# A nanobody against a Nocardioidaceae anti-sigma factor antagonist

The nanobody covered a mostly helical patch on an anti-sigma factor antagonist from Nocardioidaceae. The surface offered two adjacent arginines, a tryptophan near a proline-bearing loop, and a hydrophobic area of leucine and valine.

Target sequence: MSLPHISRSEHGDTIVLRPVGEFDLSNLDLLRSTFLEAATPETSRIVIDLSGTTFVDSMAIGTMLGVARRANGWGGWVRLVGPRPNVRRVLHLTGLDKVFAMYDTVDQAVMHVQT

Starting nanobody: QVQLVESGGRLVQTGGSLRLSCAASGDTFNIYNMGWFRQAPGKEREFVAAIDLDDGSTYYADSVAGRFTISRDNAKNTVALQMNSLKPEDTAIYYCAANVLTGLLGFKKYWGQGTQVTVSS

The two are predicted to dock like this:
Amino acid sequence: MSLPHISRSEHGDTIVLRPVGEFDLSNLDLLRSTFLEAATPETSRIVIDLSGTTFVDSMAIGTMLGVARRANGWGGWVRLVGPRPNVRRVLHLTGLDKVFAMYDTVDQAVMHVQT
Amino acid sequence: QVQLVESGGRLVQTGGSLRLSCAASGDTFNIYNMGWFRQAPGKEREFVAAIDLDDGSTYYADSVAGRFTISRDNAKNTVALQMNSLKPEDTAIYYCAANVLTGLLGFKKYWGQGTQVTVSS
């Protein structure tokens, strides 16, 4: 099945969200509800694994910023993993490549380890 | 540049109720969320309840869920904690906290001075 979906897993106190496929206005509610539910006062350390994400538009990027703001507002963080070149370009054009810490792997993001 | 003032702490009997209030003043336009923490003698400060001022979502520690309710007052930047079915274990200094947006994703946390709640048997 080629429908977009989001998987969720946990690494200790960290929530890992992996959006797979294309994300735009047509499925923004799925993205928003899934991501916002993960950001709570007690569990606000979030990794977004973009390695399976083939497309995002500016609305999807805006949703990611909103989730990051909520997580940071609880004292947590949002870190990105593996954006493909086209997603990285959208992050660059929106300036969010300077806002989000980005990593090659989930393990690196969870441990805050740079290469 | 934000000041938080708690009020309402006092001595109550087990099973009783108490309402705490927290008023924010100063540079309050960017307050993003507010909440309550508590600290009993010899223990670490622990989360009690919080409210997201953007969408109104509320959050509670498991130990108080169903007994405590956080709410916004009609006055801007004021929150209240209604505490019902109080237990001796709820005895603590209760601190109001606010997280203020300082940039795109930057926040600064502010604390009140605390208000003492004592629950007697």

All structures and binding effects here came from computation, not measurement. Residues are numbered sequentially along each chain, without an antibody scheme.

At the start, the binder's CDR2 faced target Arg70 and Trp74, while CDR3 lay across Leu65, Arg69 and Val99. CDR1 reached target Arg69, Gly73 and Trp74, and the framework touched the loop at Pro41.

## L101F

Leu101, in the binder's CDR3, rested against target Arg69. Under L101F, predicted affinity dropped sharply from that of the starting design. No reliable binding mode emerged, perhaps because a rigid ring could not fit where the leucine had.

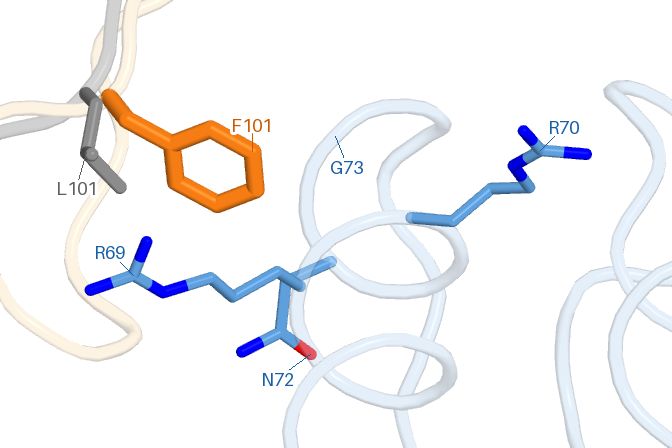
L101F near target Arg69, Arg70, Asn72 and Gly73, with the old side chain gray, the new one orange and target residues blue. The close-ups each come from a single predicted structure, whose polar contacts are dashed; the discussion ignores those that don't recur across predictions.

## N33I

Asn33 in CDR1 hydrogen-bonded to the backbone of target Gly73 and touched Trp74. With N33I in place, modelled binding stayed about level, and the edit was not kept. Isoleucine retained the Trp74 contact without the hydrogen bond. Among several changes nearby, binder Tyr32 gained a bond to the target's Arg69 backbone, which may have compensated.

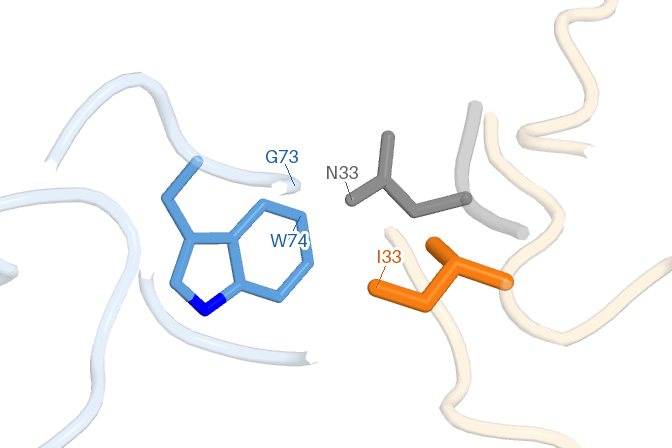
N33I beside target Gly73 and Trp74.

## Y59D

Tyr59 in CDR2 lay against target Thr40, Pro41 and Trp74 and hydrogen-bonded to Arg70. The binder with Y59D was expected to bind far less avidly than the current lead. It could not be placed with confidence, suggesting that a short carboxylate was no substitute for the ring here, even near an arginine.

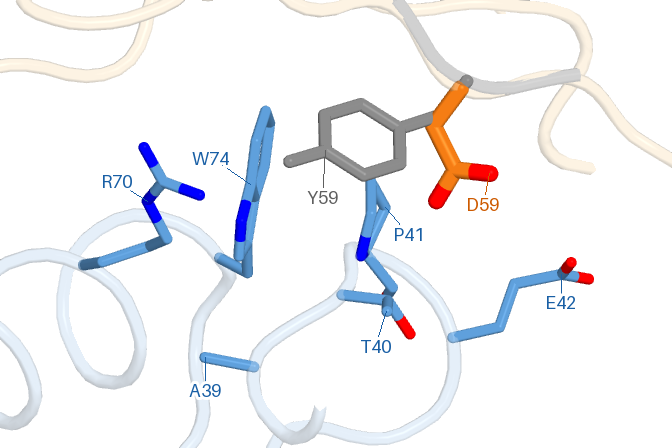
Y59D laid onto the earlier pose, with target Thr40, Pro41, Glu42, Arg70 and Trp74.

## L104P

Leu104 in CDR3 touched target Leu65 and Val99, and its backbone hydrogen-bonded to Arg69. Under L104P, computed affinity went down. Proline preserved the backbone bond but lost both hydrophobic contacts, which was the likely cost.

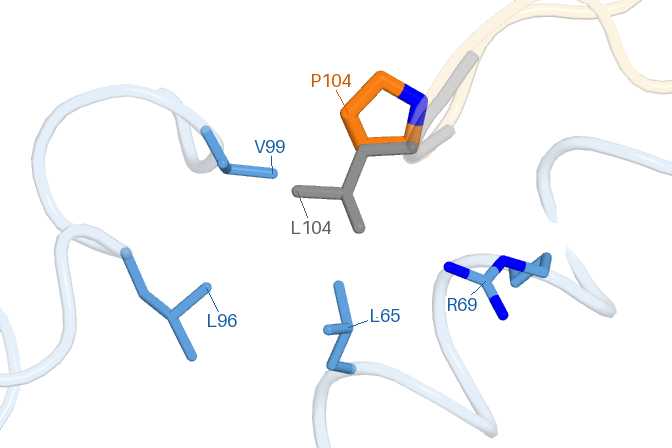
L104P with target Leu65, Arg69, Leu96 and Val99.

## A50L

The methyl group of Ala50 in CDR2 sat against target Trp74. With A50L in place, predicted binding fell steeply. The model gave no convincing complex; the gap beside the indole was probably too tight for leucine.

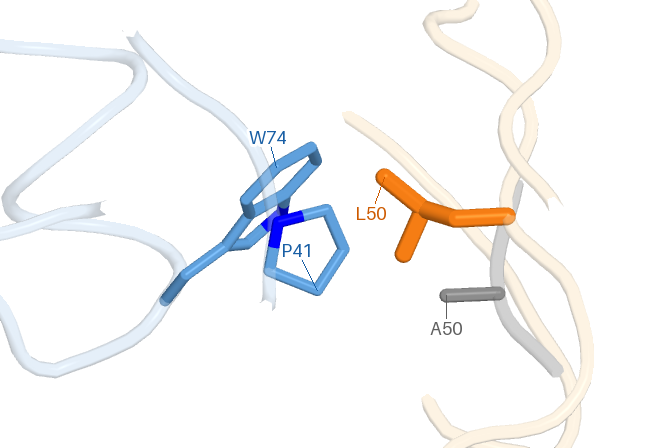
A50L near target Pro41 and Trp74.

## Y59M

This edit again replaced binder Tyr59, which spanned target Thr40, Pro41, Arg70 and Trp74. The Y59M design was predicted to bind much less avidly than the current lead. Its placement was uncertain. Methionine has neither a flat ring nor a hydroxyl, and hydrophobicity alone was apparently not enough.

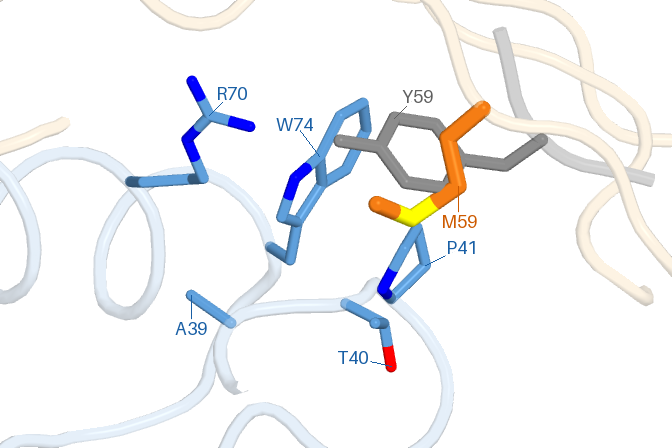
Y59M among target Thr40, Pro41, Arg70 and Trp74.

## D55P

Asp55 in CDR2 formed a salt bridge with target Arg70. Under D55P, modelled affinity went down markedly, and no well-defined pose remained. Proline both removed the charge and constrained the loop backbone, and either could have been responsible.

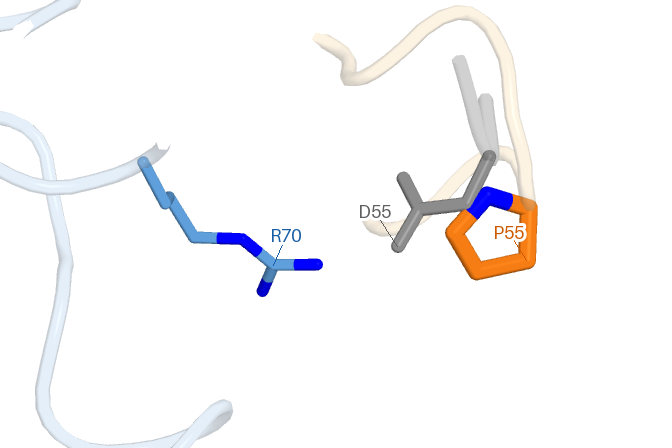
D55P beside target Arg70.

## N99H

Asn99, near the start of CDR3, hydrogen-bonded to the backbone of target Gly73. With N99H in place, computed binding fell. Histidine kept that bond and added packing against target Gly73 and Trp74, so the contacts did not explain the loss. The starting design remained the current lead.

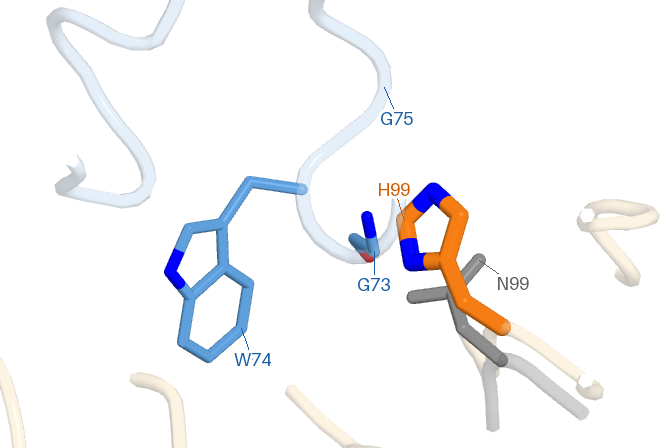
N99H with target Gly73, Trp74 and Gly75.

## N99D

Here binder Asn99, with its bond to target Gly73, gave way to an acid of nearly the same shape. The N99D design was expected to bind more avidly than the current lead, and it took that place.

Asp99 hydrogen-bonded to target Asn72 instead, and the pose shifted. Binder Tyr32 gained bonds to target Asn72 and the Arg69 backbone. Framework Phe37 met target Trp74 as binder Asn33 and Ala50 left it, and binder Phe47 lost target Glu42. Unlike asparagine or histidine, a charged aspartate cannot donate a hydrogen bond to a backbone carbonyl, so the change of partner may have encouraged a better overall fit.

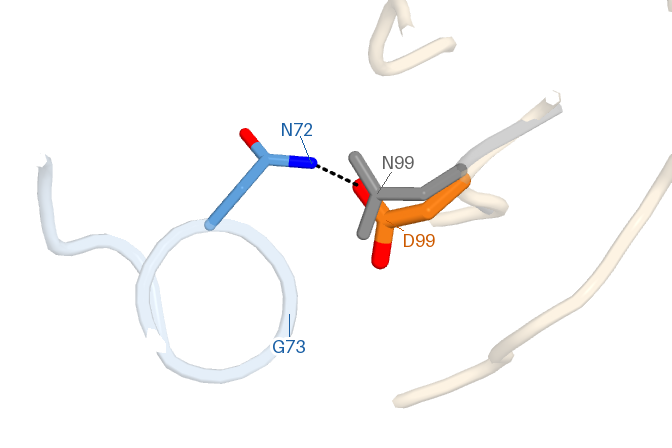
N99D with target Asn72 and Gly73, the old binder laid onto the new pose.

## F107E

In the current lead, Phe107 of CDR3 nestled against target Ala68, Arg69, Asn72 and Val99. Under F107E, predicted affinity went down sharply, with no trustworthy pose. Glutamate probably sacrificed the ring's broad packing and put a charge against partly nonpolar surface.

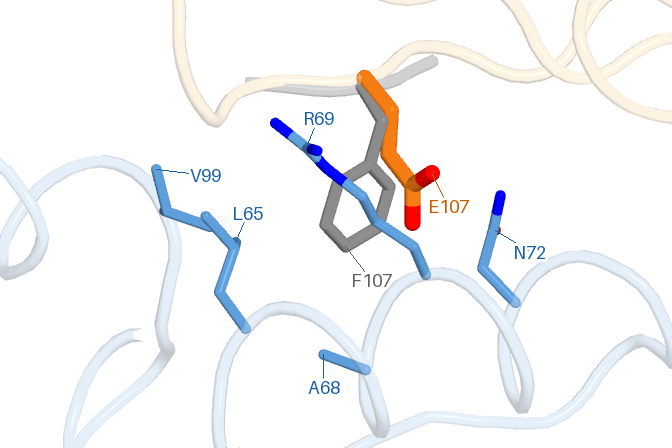
F107E laid onto the earlier pose, with target Leu65, Ala68, Arg69, Asn72 and Val99.

## L105Q

Leu105 in CDR3 now touched target Leu65 and Leu96, with a backbone hydrogen bond to Arg69. With L105Q in place, modelled binding rose, and N99D+L105Q became the current lead.

Gln105 itself made no persistent contact with the target. Elsewhere, binder Asp54 gained a salt bridge to target Arg69 and binder Leu101 reached target Val99, while binder Tyr59 lost target Pro41. The benefit was probably indirect: a polar side chain comfortable in solvent may have let the loops settle differently.

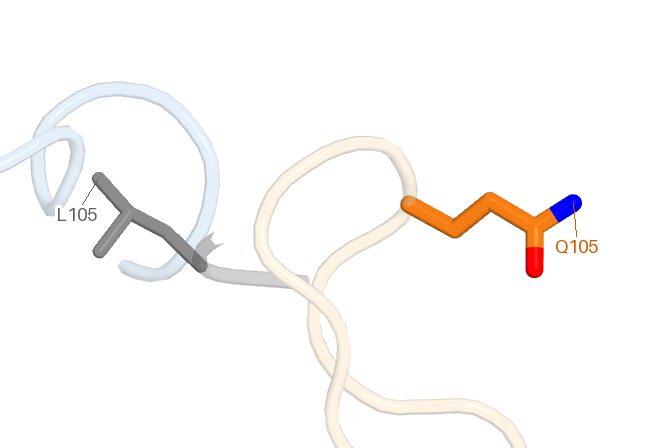
L105Q, the old binder laid onto the new pose, with no target residue close enough to draw.

## Y32R

Tyr32 in CDR1 lay along target Arg69 and hydrogen-bonded to its backbone. The binder with Y32R was predicted to bind far less avidly than the current lead. No dependable complex formed in the model, plausibly because the edit set one positive charge beside another.

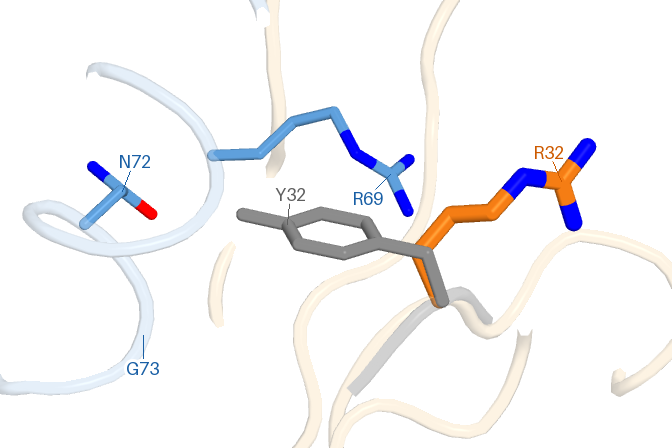
Y32R laid onto the earlier pose, with target Arg69, Asn72 and Gly73.

## Y32W

This edit put a larger aromatic where binder Tyr32 met target Arg69. Under Y32W, computed affinity dropped heavily, and the pose was unresolved. Together with the arginine result, this suggested that the site depended on tyrosine's particular size and hydroxyl.

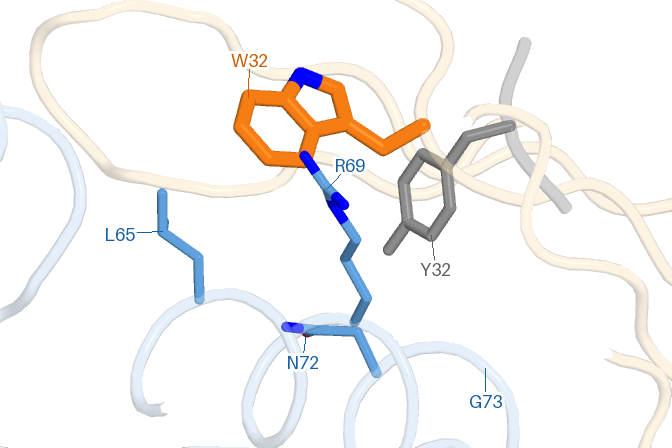
Y32W near target Leu65, Arg69, Asn72 and Gly73.

## D52G

Asp52 in CDR2, originally paired with target Arg70, by now formed a salt bridge with Arg69. With D52G in place, predicted binding fell a long way. The binder found no clear position. Losing the charge pair was the simplest explanation, although glycine may also have loosened the loop.

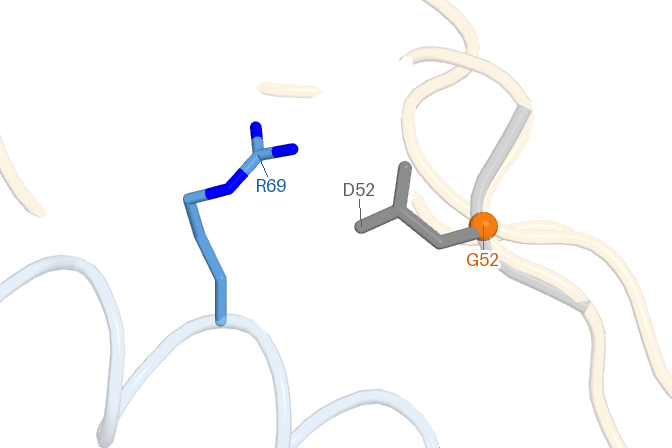
D52G laid onto the earlier pose, beside target Arg69.

## Y59V

In the current lead, binder Tyr59 hydrogen-bonded to target Arg70 and leaned on Trp74. The Y59V design was expected to bind less avidly. Valine touched target Pro41 and Trp74 but offered no hydrogen bond, which may have been what mattered.

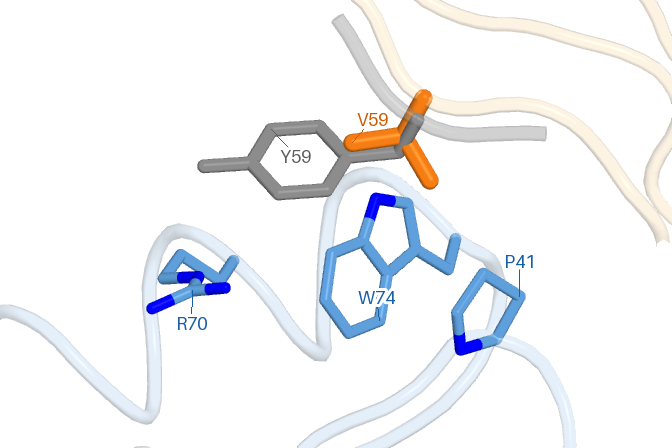
Y59V with target Pro41, Arg70 and Trp74.

## Y59S

This edit exchanged the same tyrosine, against target Arg70 and Trp74, for a small hydroxyl side chain. Under Y59S, predicted affinity held about steady, and tyrosine was retained. Serine both touched target Trp74 and hydrogen-bonded to it. A neutral hydrogen-bonding group therefore seemed more useful than bulk, which also fitted aspartate and methionine, though those were tried before the pose shifted.

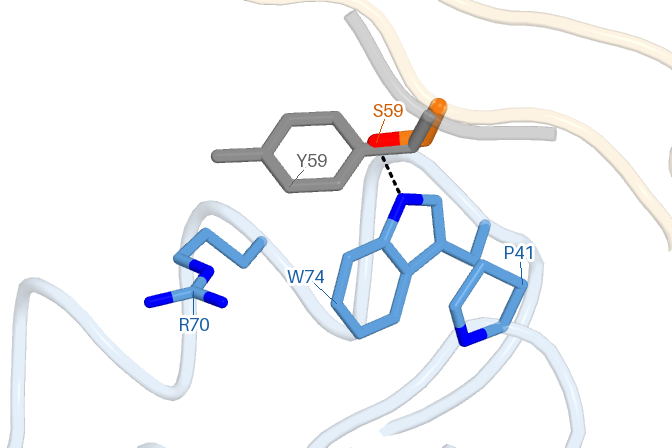
Y59S with target Pro41, Arg70 and Trp74.

## L101Y

Binder Leu101 now contacted both Arg69 and Val99 of the target. With L101Y in place, computed binding fell. Tyrosine kept Val99 and reached target Leu65 but left Arg69. As with phenylalanine earlier, an aromatic ring seemed a poor fit at this position.

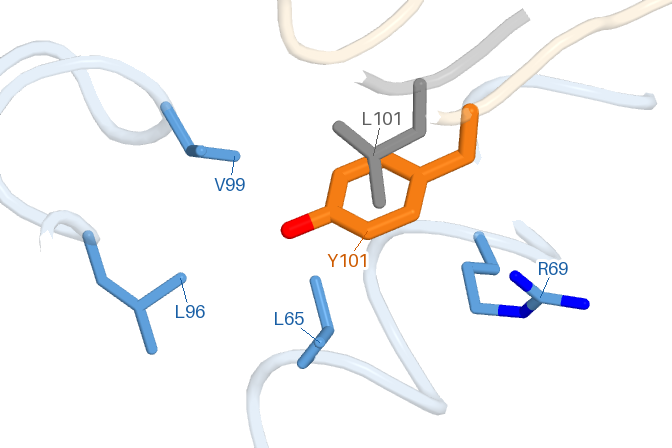
L101Y among target Leu65, Arg69, Leu96 and Val99.

## L101I

This edit swapped binder Leu101, against target Arg69 and Val99, for its isomer. The L101I design was predicted to bind about as avidly as the current lead and was not carried forward. Isoleucine touched only Val99. Since it gave up Arg69 at no evident cost, tyrosine's penalty more likely came from its size or polarity than from that lost contact.

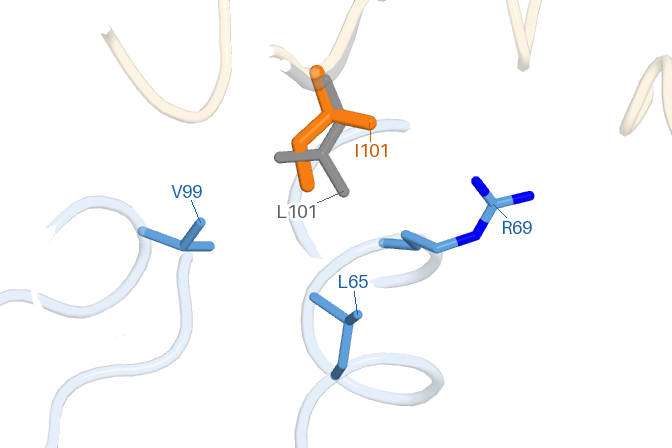
L101I with target Leu65, Arg69 and Val99.

## N99D+L105Q and what the target wants

The best design overall was N99D+L105Q, with a confidently modelled interface and predicted binding far better than at the start.

Final sequence: QVQLVESGGRLVQTGGSLRLSCAASGDTFNIYNMGWFRQAPGKEREFVAAIDLDDGSTYYADSVAGRFTISRDNAKNTVALQMNSLKPEDTAIYYCAADVLTGLQGFKKYWGQGTQVTVSS

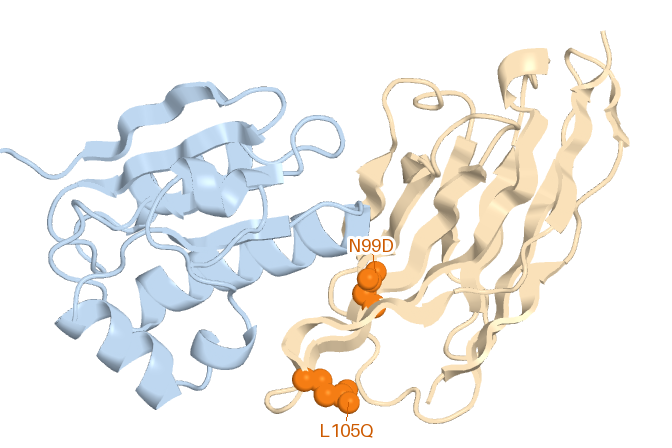
The whole final complex, target pale blue and binder pale orange, with the N99D and L105Q side chains as orange spheres.

The predictions favored a binder built around target Arg69. Binder Asp52 and Asp54 paired with its charge, while Tyr32, Leu101 and Phe107 packed around it, the last two also covering target Val99. The preferred side chains were tyrosine at 32, an acid at 52, a medium aliphatic at 101 and a hydrophobic ring at 107.

Target Trp74 provided a second anchor, met by binder Phe37, Phe47 and Tyr59; in the final pose, either tyrosine or serine served at 59. Binder Lys109 bonded to the backbone of target Asn72, and binder Asp62 made a backbone hydrogen bond with target Glu42 despite their like charges. Positions 37, 47, 54, 62 and 109 were never edited, so their importance rested on the modelled contacts alone.

In CDR3, the predictions favored aspartate at 99 and, in that background, glutamine at 105. Neither held a steady target contact in the final complex, so both probably acted through how the binder sat.

They disfavored aromatics at binder position 101, arginine or tryptophan at 32, glycine at 52, histidine at 99, glutamate at 107, and acidic or purely hydrophobic replacements at 59. In the starting pose, they also argued against added bulk at 50 and proline at 55 or 104.